Fitting a helical minibinder to an MmcQ/YjbR family protein

The chemical problem at this site was to cover a patch of aromatic and aliphatic side chains, spread over strands and glycine-containing loops, while accommodating the charged groups around it. The target was a bacterial DNA-binding protein of the MmcQ/YjbR family, and the binder was a 65-residue helical miniprotein. All structures here were modelled, and every statement about binding is a prediction drawn from those models, with nothing measured.

Target sequence: MERAAEPAERFRRLCLALPEAYEQETWGSATYRVRGRIFAMQGGEARAVTVTCKSPPGVRDAMVQEDPGRFYVPPYVGPKGWIGVRLSSAVDWAELADLIEWSYRATAPKRVAARLDGAGR

Starting binder sequence: MSEKEKKEMIKKIEMMLEALKRIYKEIVKIAKSPDSKISDEQEENFAMILFLIHNELVNLKEELQ

The binder presented mainly its second helix to the target. Each variant was made from the best design so far, called the template, and compared with it.

The first variant changed binder Glu41 to Arg, and its predicted affinity matched the template's. The glutamate, on the second helix, had formed a salt bridge with target Arg37. The arginine packed against that residue instead, bringing two positive charges together. Tolerance of this reversal suggested that the salt bridge contributed little. The template stayed as it was.

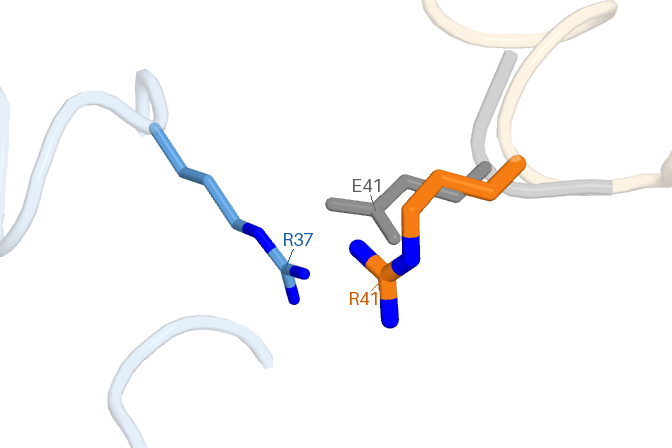
Binder Glu41 to Arg beside target Arg37, with the old side chain in gray, the new one in orange and target residues in blue. Only one of the repeated predictions is pictured each time, with dashes for its possible hydrogen bonds; a bond that most other predictions lack is treated as absent in the text.

When binder Leu50 to Thr was introduced, predicted binding held steady. Both side chains rested against target Tyr76, so a smaller, partly polar residue apparently served as well beside this ring. The substitution was not kept.

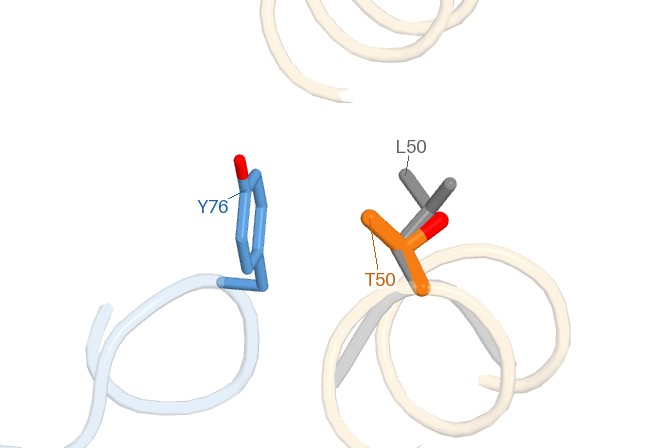
Binder Leu50 to Thr beside target Tyr76.

The computed effect of binder Leu52 to His was a reduction in binding. The leucine had nestled among target Thr26, Trp27, Thr31 and Met41, whereas the histidine reached only Trp27. Binder Phe51 also lost contact with target Thr52, and binder Glu44 stopped packing against target Lys80. A flat, polar ring probably filled this largely nonpolar niche less well, and Leu52 was retained.

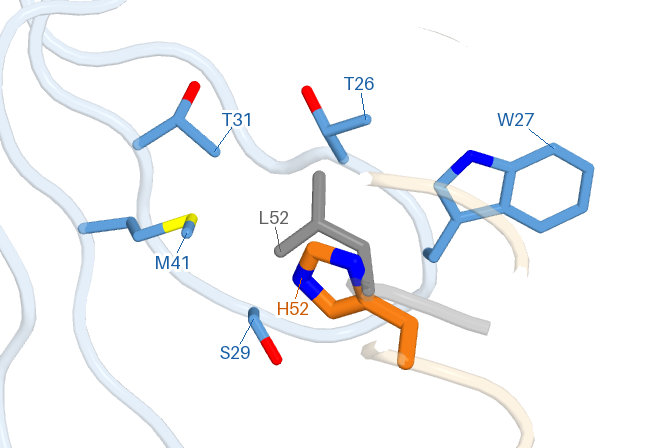
Binder Leu52 to His with target Thr26, Trp27, Ser29, Thr31 and Met41.

Changing binder Glu44 to Pro probably made a much worse binder, according to the model. The glutamate had made a salt bridge with target Lys54, packed against Lys80 and Trp82, and hydrogen-bonded to Trp82. Proline kept no stable contact, while binder Glu41 lost its salt bridge to target Arg37 and binder Glu43 its packing against Lys80. Proline lacks a backbone amide hydrogen, so helix distortion may have compounded the loss of the side chain. The variant was discarded.

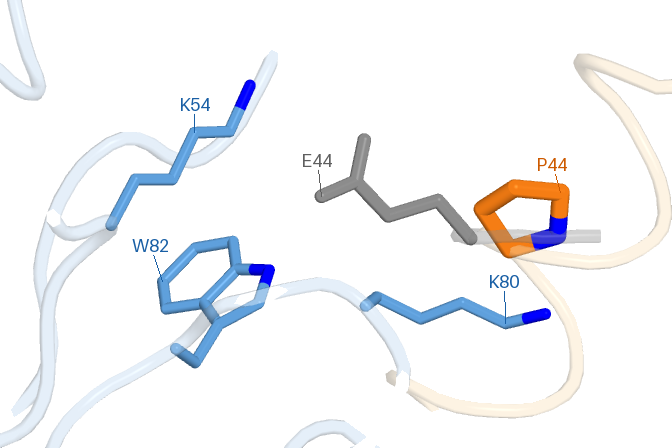
Binder Glu44 to Pro with target Lys54, Lys80 and Trp82.

For binder Glu43 to Pro together with Asn59 to Ser, the predicted binding outlook was strongly negative. Glu43 had packed and formed a salt bridge with target Lys80. Proline did neither, and neighbouring Glu44 also stopped packing on that lysine. Asn59 had lain against target Ala46, while serine only grazed Glu45 and Ala46. The helical proline was the likelier culprit, but the two substitutions were not tested separately. Neither was kept.

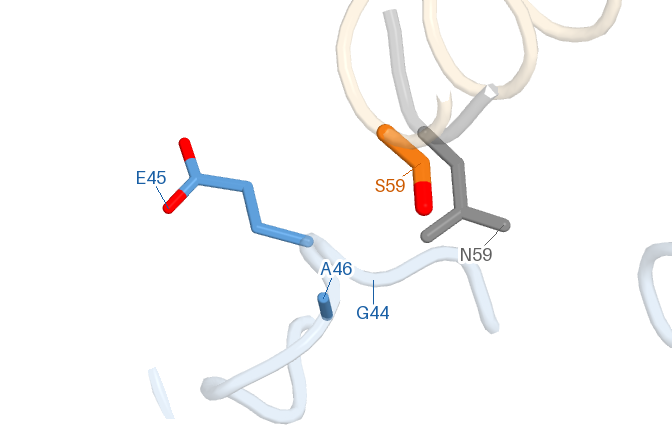
Binder Asn59 to Ser with target Gly44, Glu45 and Ala46.

Introduced into the binder, Phe51 to Met severely compromised the modelled affinity. The phenyl ring had sat among target Met41, Thr52, Pro74, Pro75 and Val77. Methionine picked up Tyr76 but lost Thr52 and Pro74, and adjacent binder Leu52 came away from target Trp27. New packing between binder Glu41 and target Arg37 did not compensate. The pocket seemed to need the breadth and rigidity of a ring, so Phe51 stayed.

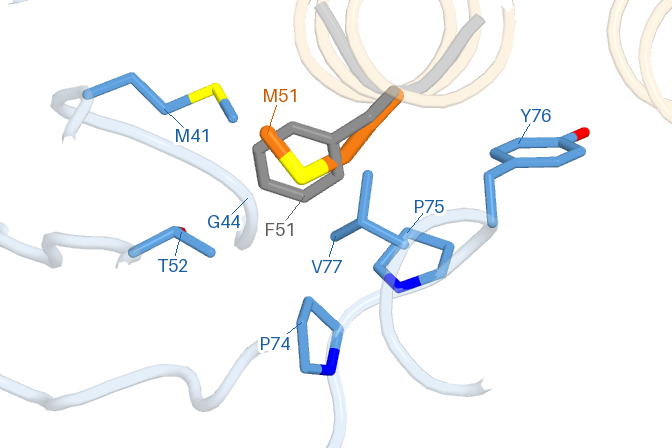
Binder Phe51 to Met with target Met41, Thr52 and Pro74 through Val77.

The variant carrying binder Leu20 to Trp had a lower predicted affinity than the template. This first-helix position only brushed target Tyr76 with either residue. Elsewhere, binder Phe51 gained contact with Tyr76, but binder Glu44 lost its salt bridge to target Lys54 and binder His54 left target Pro75. The bulky indole may have shifted the helices without adding useful contact of its own. It was not adopted.

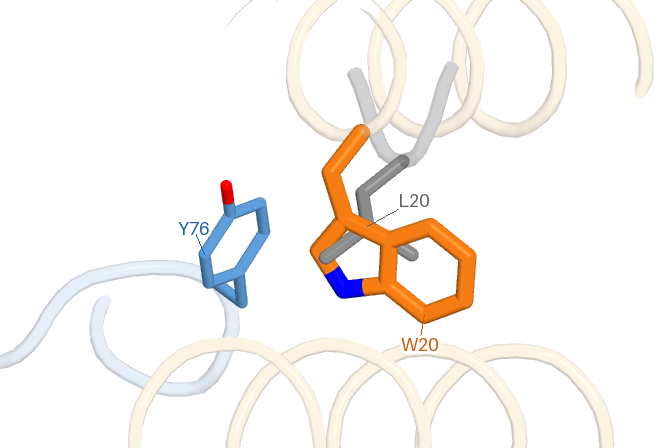
Binder Leu20 to Trp near target Tyr76.

With binder Glu62 to Arg, modelled binding stayed about level. Near the end of the second helix, the glutamate had packed against target Ala46. The arginine instead lay along target Glu45 and formed a salt bridge with it, and binder Phe51 gained contact with target Tyr76. Ion pairs at an exposed edge compete with water, which may explain the lack of benefit. The template kept Glu62.

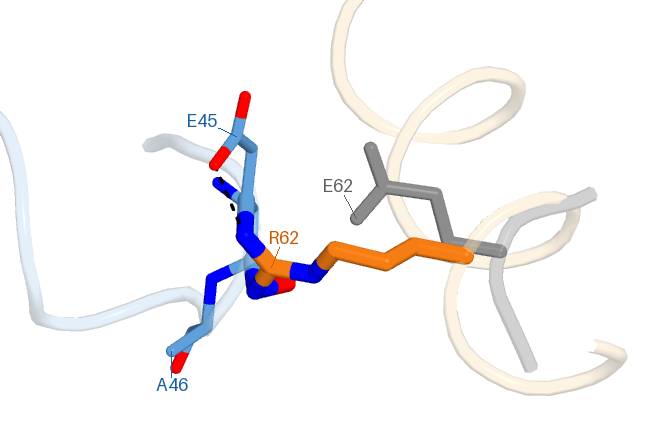
Binder Glu62 to Arg with target Glu45 and Ala46.

The predicted effect of binder Glu56 to Gln was neutral. The glutamate had only skimmed target Trp27 and Gly28, whereas glutamine packed against Gly28 and hydrogen-bonded to Ser29. Meanwhile, binder Glu44 lost its salt bridge with target Lys54. These changes may have cancelled, or each may have mattered little. The substitution was left behind.

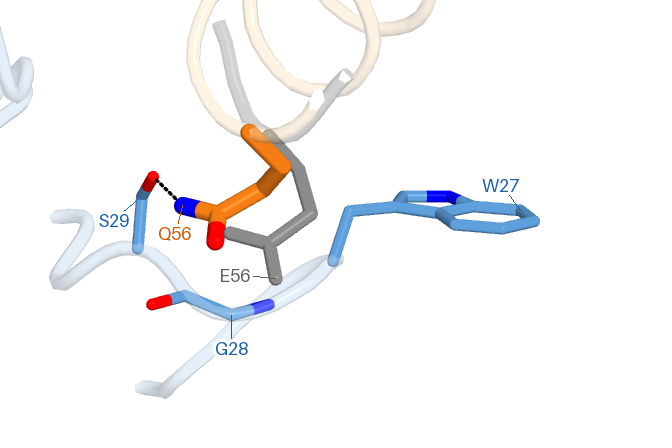
Binder Glu56 to Gln with target Trp27, Gly28 and Ser29.

Combining binder Ile30 to Ala with Asn59 to Arg probably made a better binder, by the computed comparison. Position 30, on the first helix, had no lasting target contact before or after. Position 59 traded packing on target Ala46 for a glancing approach to Gly28. Binder Glu56 settled against target Trp27, while binder Leu52 lost target Met41. These contacts did not explain the gain, and neither substitution could be credited alone. Both were carried into the new template.

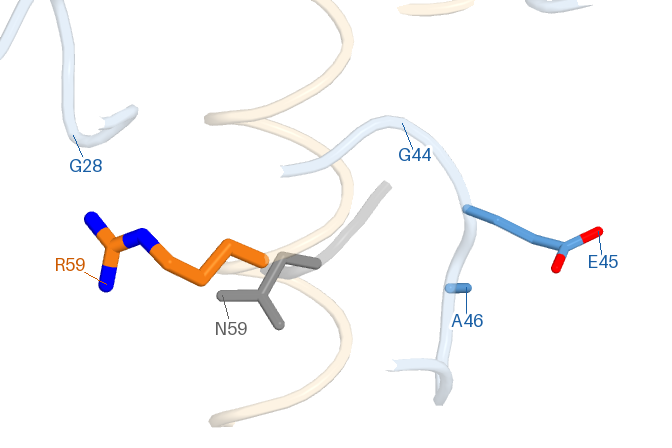
Binder Asn59 to Arg with target Gly28, Gly44, Glu45 and Ala46.

The predicted outlook for binder Asn45 to Ser with His54 to Asn was neutral. Position 45 made no persistent target contact with either side chain. His54 had packed against target Pro75 and Tyr76, and asparagine kept only Tyr76. The Pro75 contact therefore appeared dispensable, at least in this pairing. The template was unchanged.

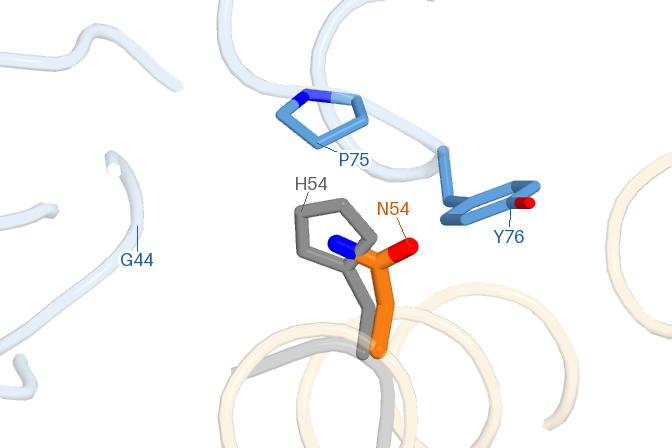
Binder His54 to Asn with target Gly44, Pro75 and Tyr76.

Placed in the template, binder Ile49 to His conserved the computed affinity. The isoleucine had packed against target Trp27, while histidine made only slight contact with Thr26 and Trp27. Binder Leu52 regained target Met41. With binder Leu52 and Ile53 also beside the tryptophan, position 49 was plausibly redundant. Ile49 remained.

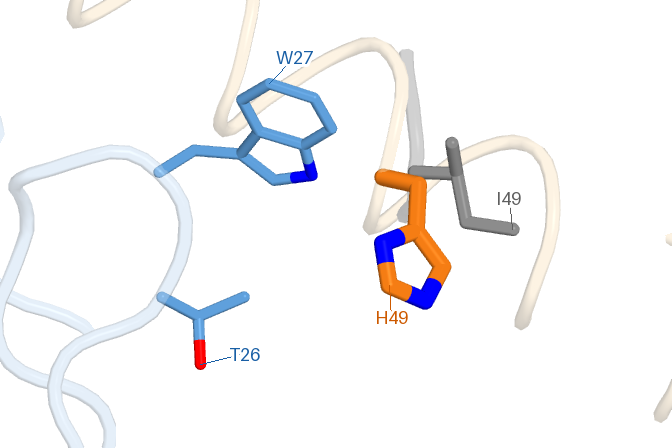
Binder Ile49 to His with target Thr26 and Trp27.

The variant with binder Asn55 to Ser showed increased predicted affinity. Serine preserved the asparagine's hydrogen bond to the backbone of target Gly44 and added packing against Gly43. Binder Phe51 also reached Gly43, and binder Leu52 recovered target Met41, although binder Glu62 lost a hydrogen bond to the backbone of target Arg47. Glycines leave a loop's backbone accessible, and the shorter side chain probably let the helix settle closer. This variant became the template.

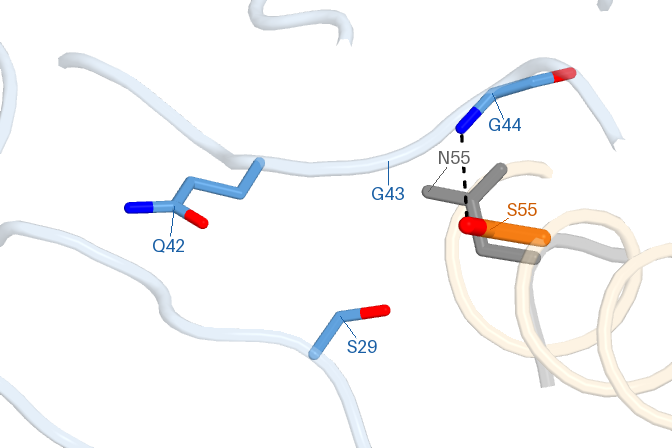
Binder Asn55 to Ser with target Ser29, Gln42, Gly43 and Gly44.

When binder His54 to Asp was introduced, predicted binding declined. Like the earlier asparagine, aspartate kept target Tyr76 and lost Pro75. Binder Met48 also lost target Met41, and binder Glu62 exchanged its salt bridge with target Arg47 for a hydrogen bond to that residue's backbone. Because the similarly sized asparagine had been tolerated, the likely cost was a negative charge against a nonpolar loop, though that earlier variant differed at other positions too. His54 was retained.

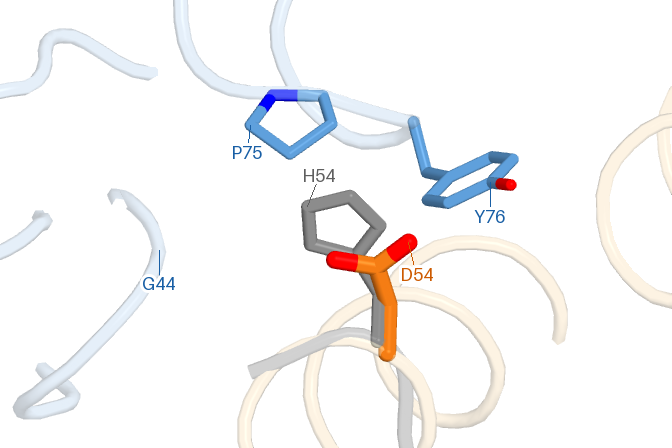
Binder His54 to Asp with target Gly44, Pro75 and Tyr76.

Judged against the template, binder Tyr24 to Phe had a neutral effect on modelled binding. Both rings reached from the first helix to pack on target Tyr76, suggesting that the hydroxyl was unnecessary. Binder Phe51 lost contact with target Pro74 without evident cost. The tyrosine stayed.

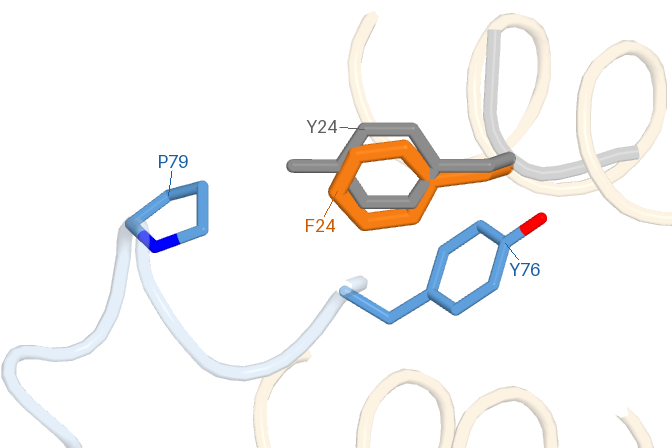
Binder Tyr24 to Phe with target Tyr76 and Pro79.

Pairing binder Leu52 to Lys with Glu56 to Ser probably made a much weaker binder, the model indicated. Lysine kept target Trp27 and Met41 and hydrogen-bonded to Ser29, but lost Thr26 and Thr31. Serine gave up the glutamate's faint contact with Trp27 and Gly28. Binder Phe51 and Ser55 left target Gly43, and binder Ile53 left Trp27, despite new contacts from binder Tyr24 and Phe51 to target Tyr76. A charge in the leucine's niche was the more plausible cause, consistent with the histidine result, but the pair did not isolate it. Both substitutions were dropped.

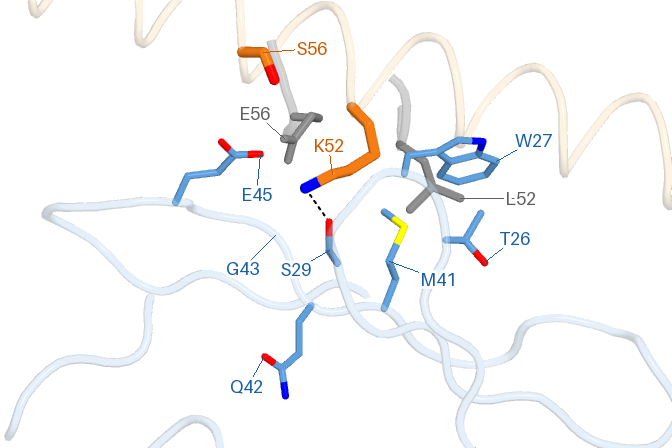
Binder Leu52 to Lys and Glu56 to Ser with target Thr26, Trp27, Ser29, Met41 and Gly43.

For binder Glu56 to Arg, the computed outlook was neutral. Arginine, like glutamate, made only marginal contact with target Trp27 and Gly28, and binder Ile49 slipped off Trp27. Together with the glutamine result, this suggested that charge mattered little at position 56. The template kept its glutamate.

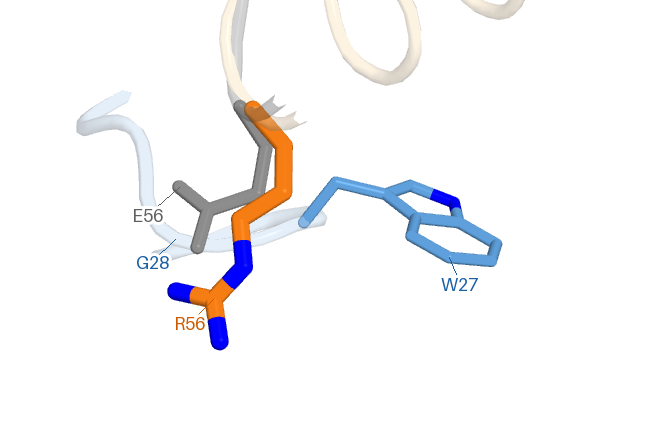
Binder Glu56 to Arg with target Trp27 and Gly28.

Introduced into the binder, Ile49 to Asp left the predicted affinity about the same. Packing against target Trp27 dwindled to a light touch, much as with histidine. The position probably lay near enough to solvent to accept a charge. The substitution was not carried forward.

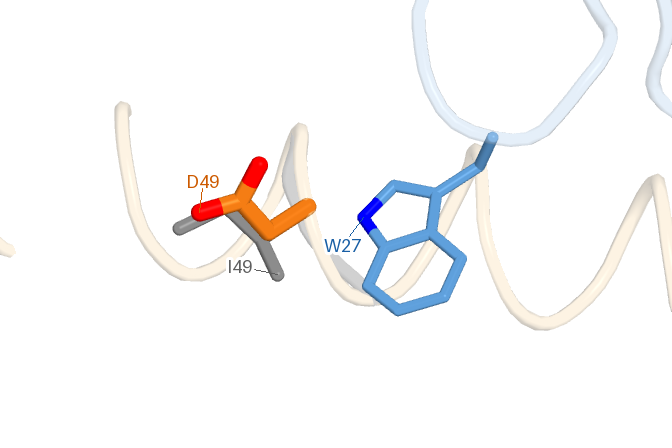
Binder Ile49 to Asp beside target Trp27.

The best design overall carried Ile30 to Ala, Asn55 to Ser and Asn59 to Arg. It was predicted to bind better than the starting design, and its interface was modelled with confidence.

Final binder sequence: MSEKEKKEMIKKIEMMLEALKRIYKEIVKAAKSPDSKISDEQEENFAMILFLIHSELVRLKEELQ

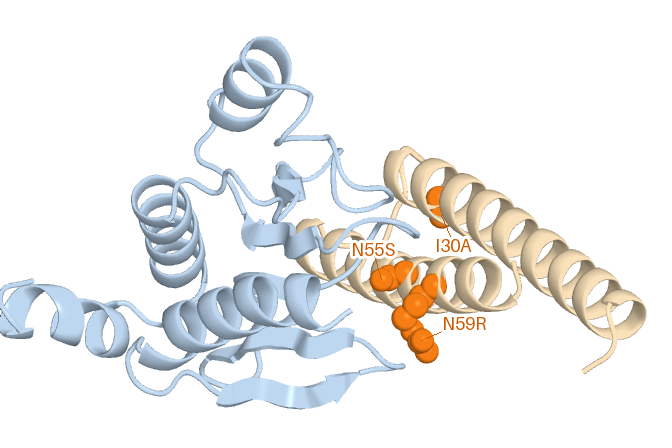
The whole final complex, with the target in pale blue, the binder in pale orange and side chains that differ from the start as orange spheres.

For this target, the predictions favored a nonpolar centre on an unbroken helix. That meant an aromatic ring at binder position 51, among target Met41, Thr52, Pro74, Pro75 and Val77, and a branched aliphatic side chain at 52, against target Thr26, Trp27, Thr31 and Met41. Binder Ala47 and Met48 extended this surface, though neither was varied. The models preferred a small hydrogen-bonding residue at 55, facing target Gly43 and Gly44, and an uncharged residue over aspartate at 54. They also favored Ala30 and Arg59 as a pair, and retaining binder Glu43 and Glu44 near target Lys80 and Trp82, although only proline was tried in their place.

Binder positions 41, 49, 50, 56 and 62 tolerated changes in charge or polarity, and either aromatic ring served at 24. The predictions argued against proline in the binding helix, methionine at 51, polar or charged residues at 52, aspartate at 54 and tryptophan at 20. Overall, they favored close fit at the centre over additional polar contacts at the rim.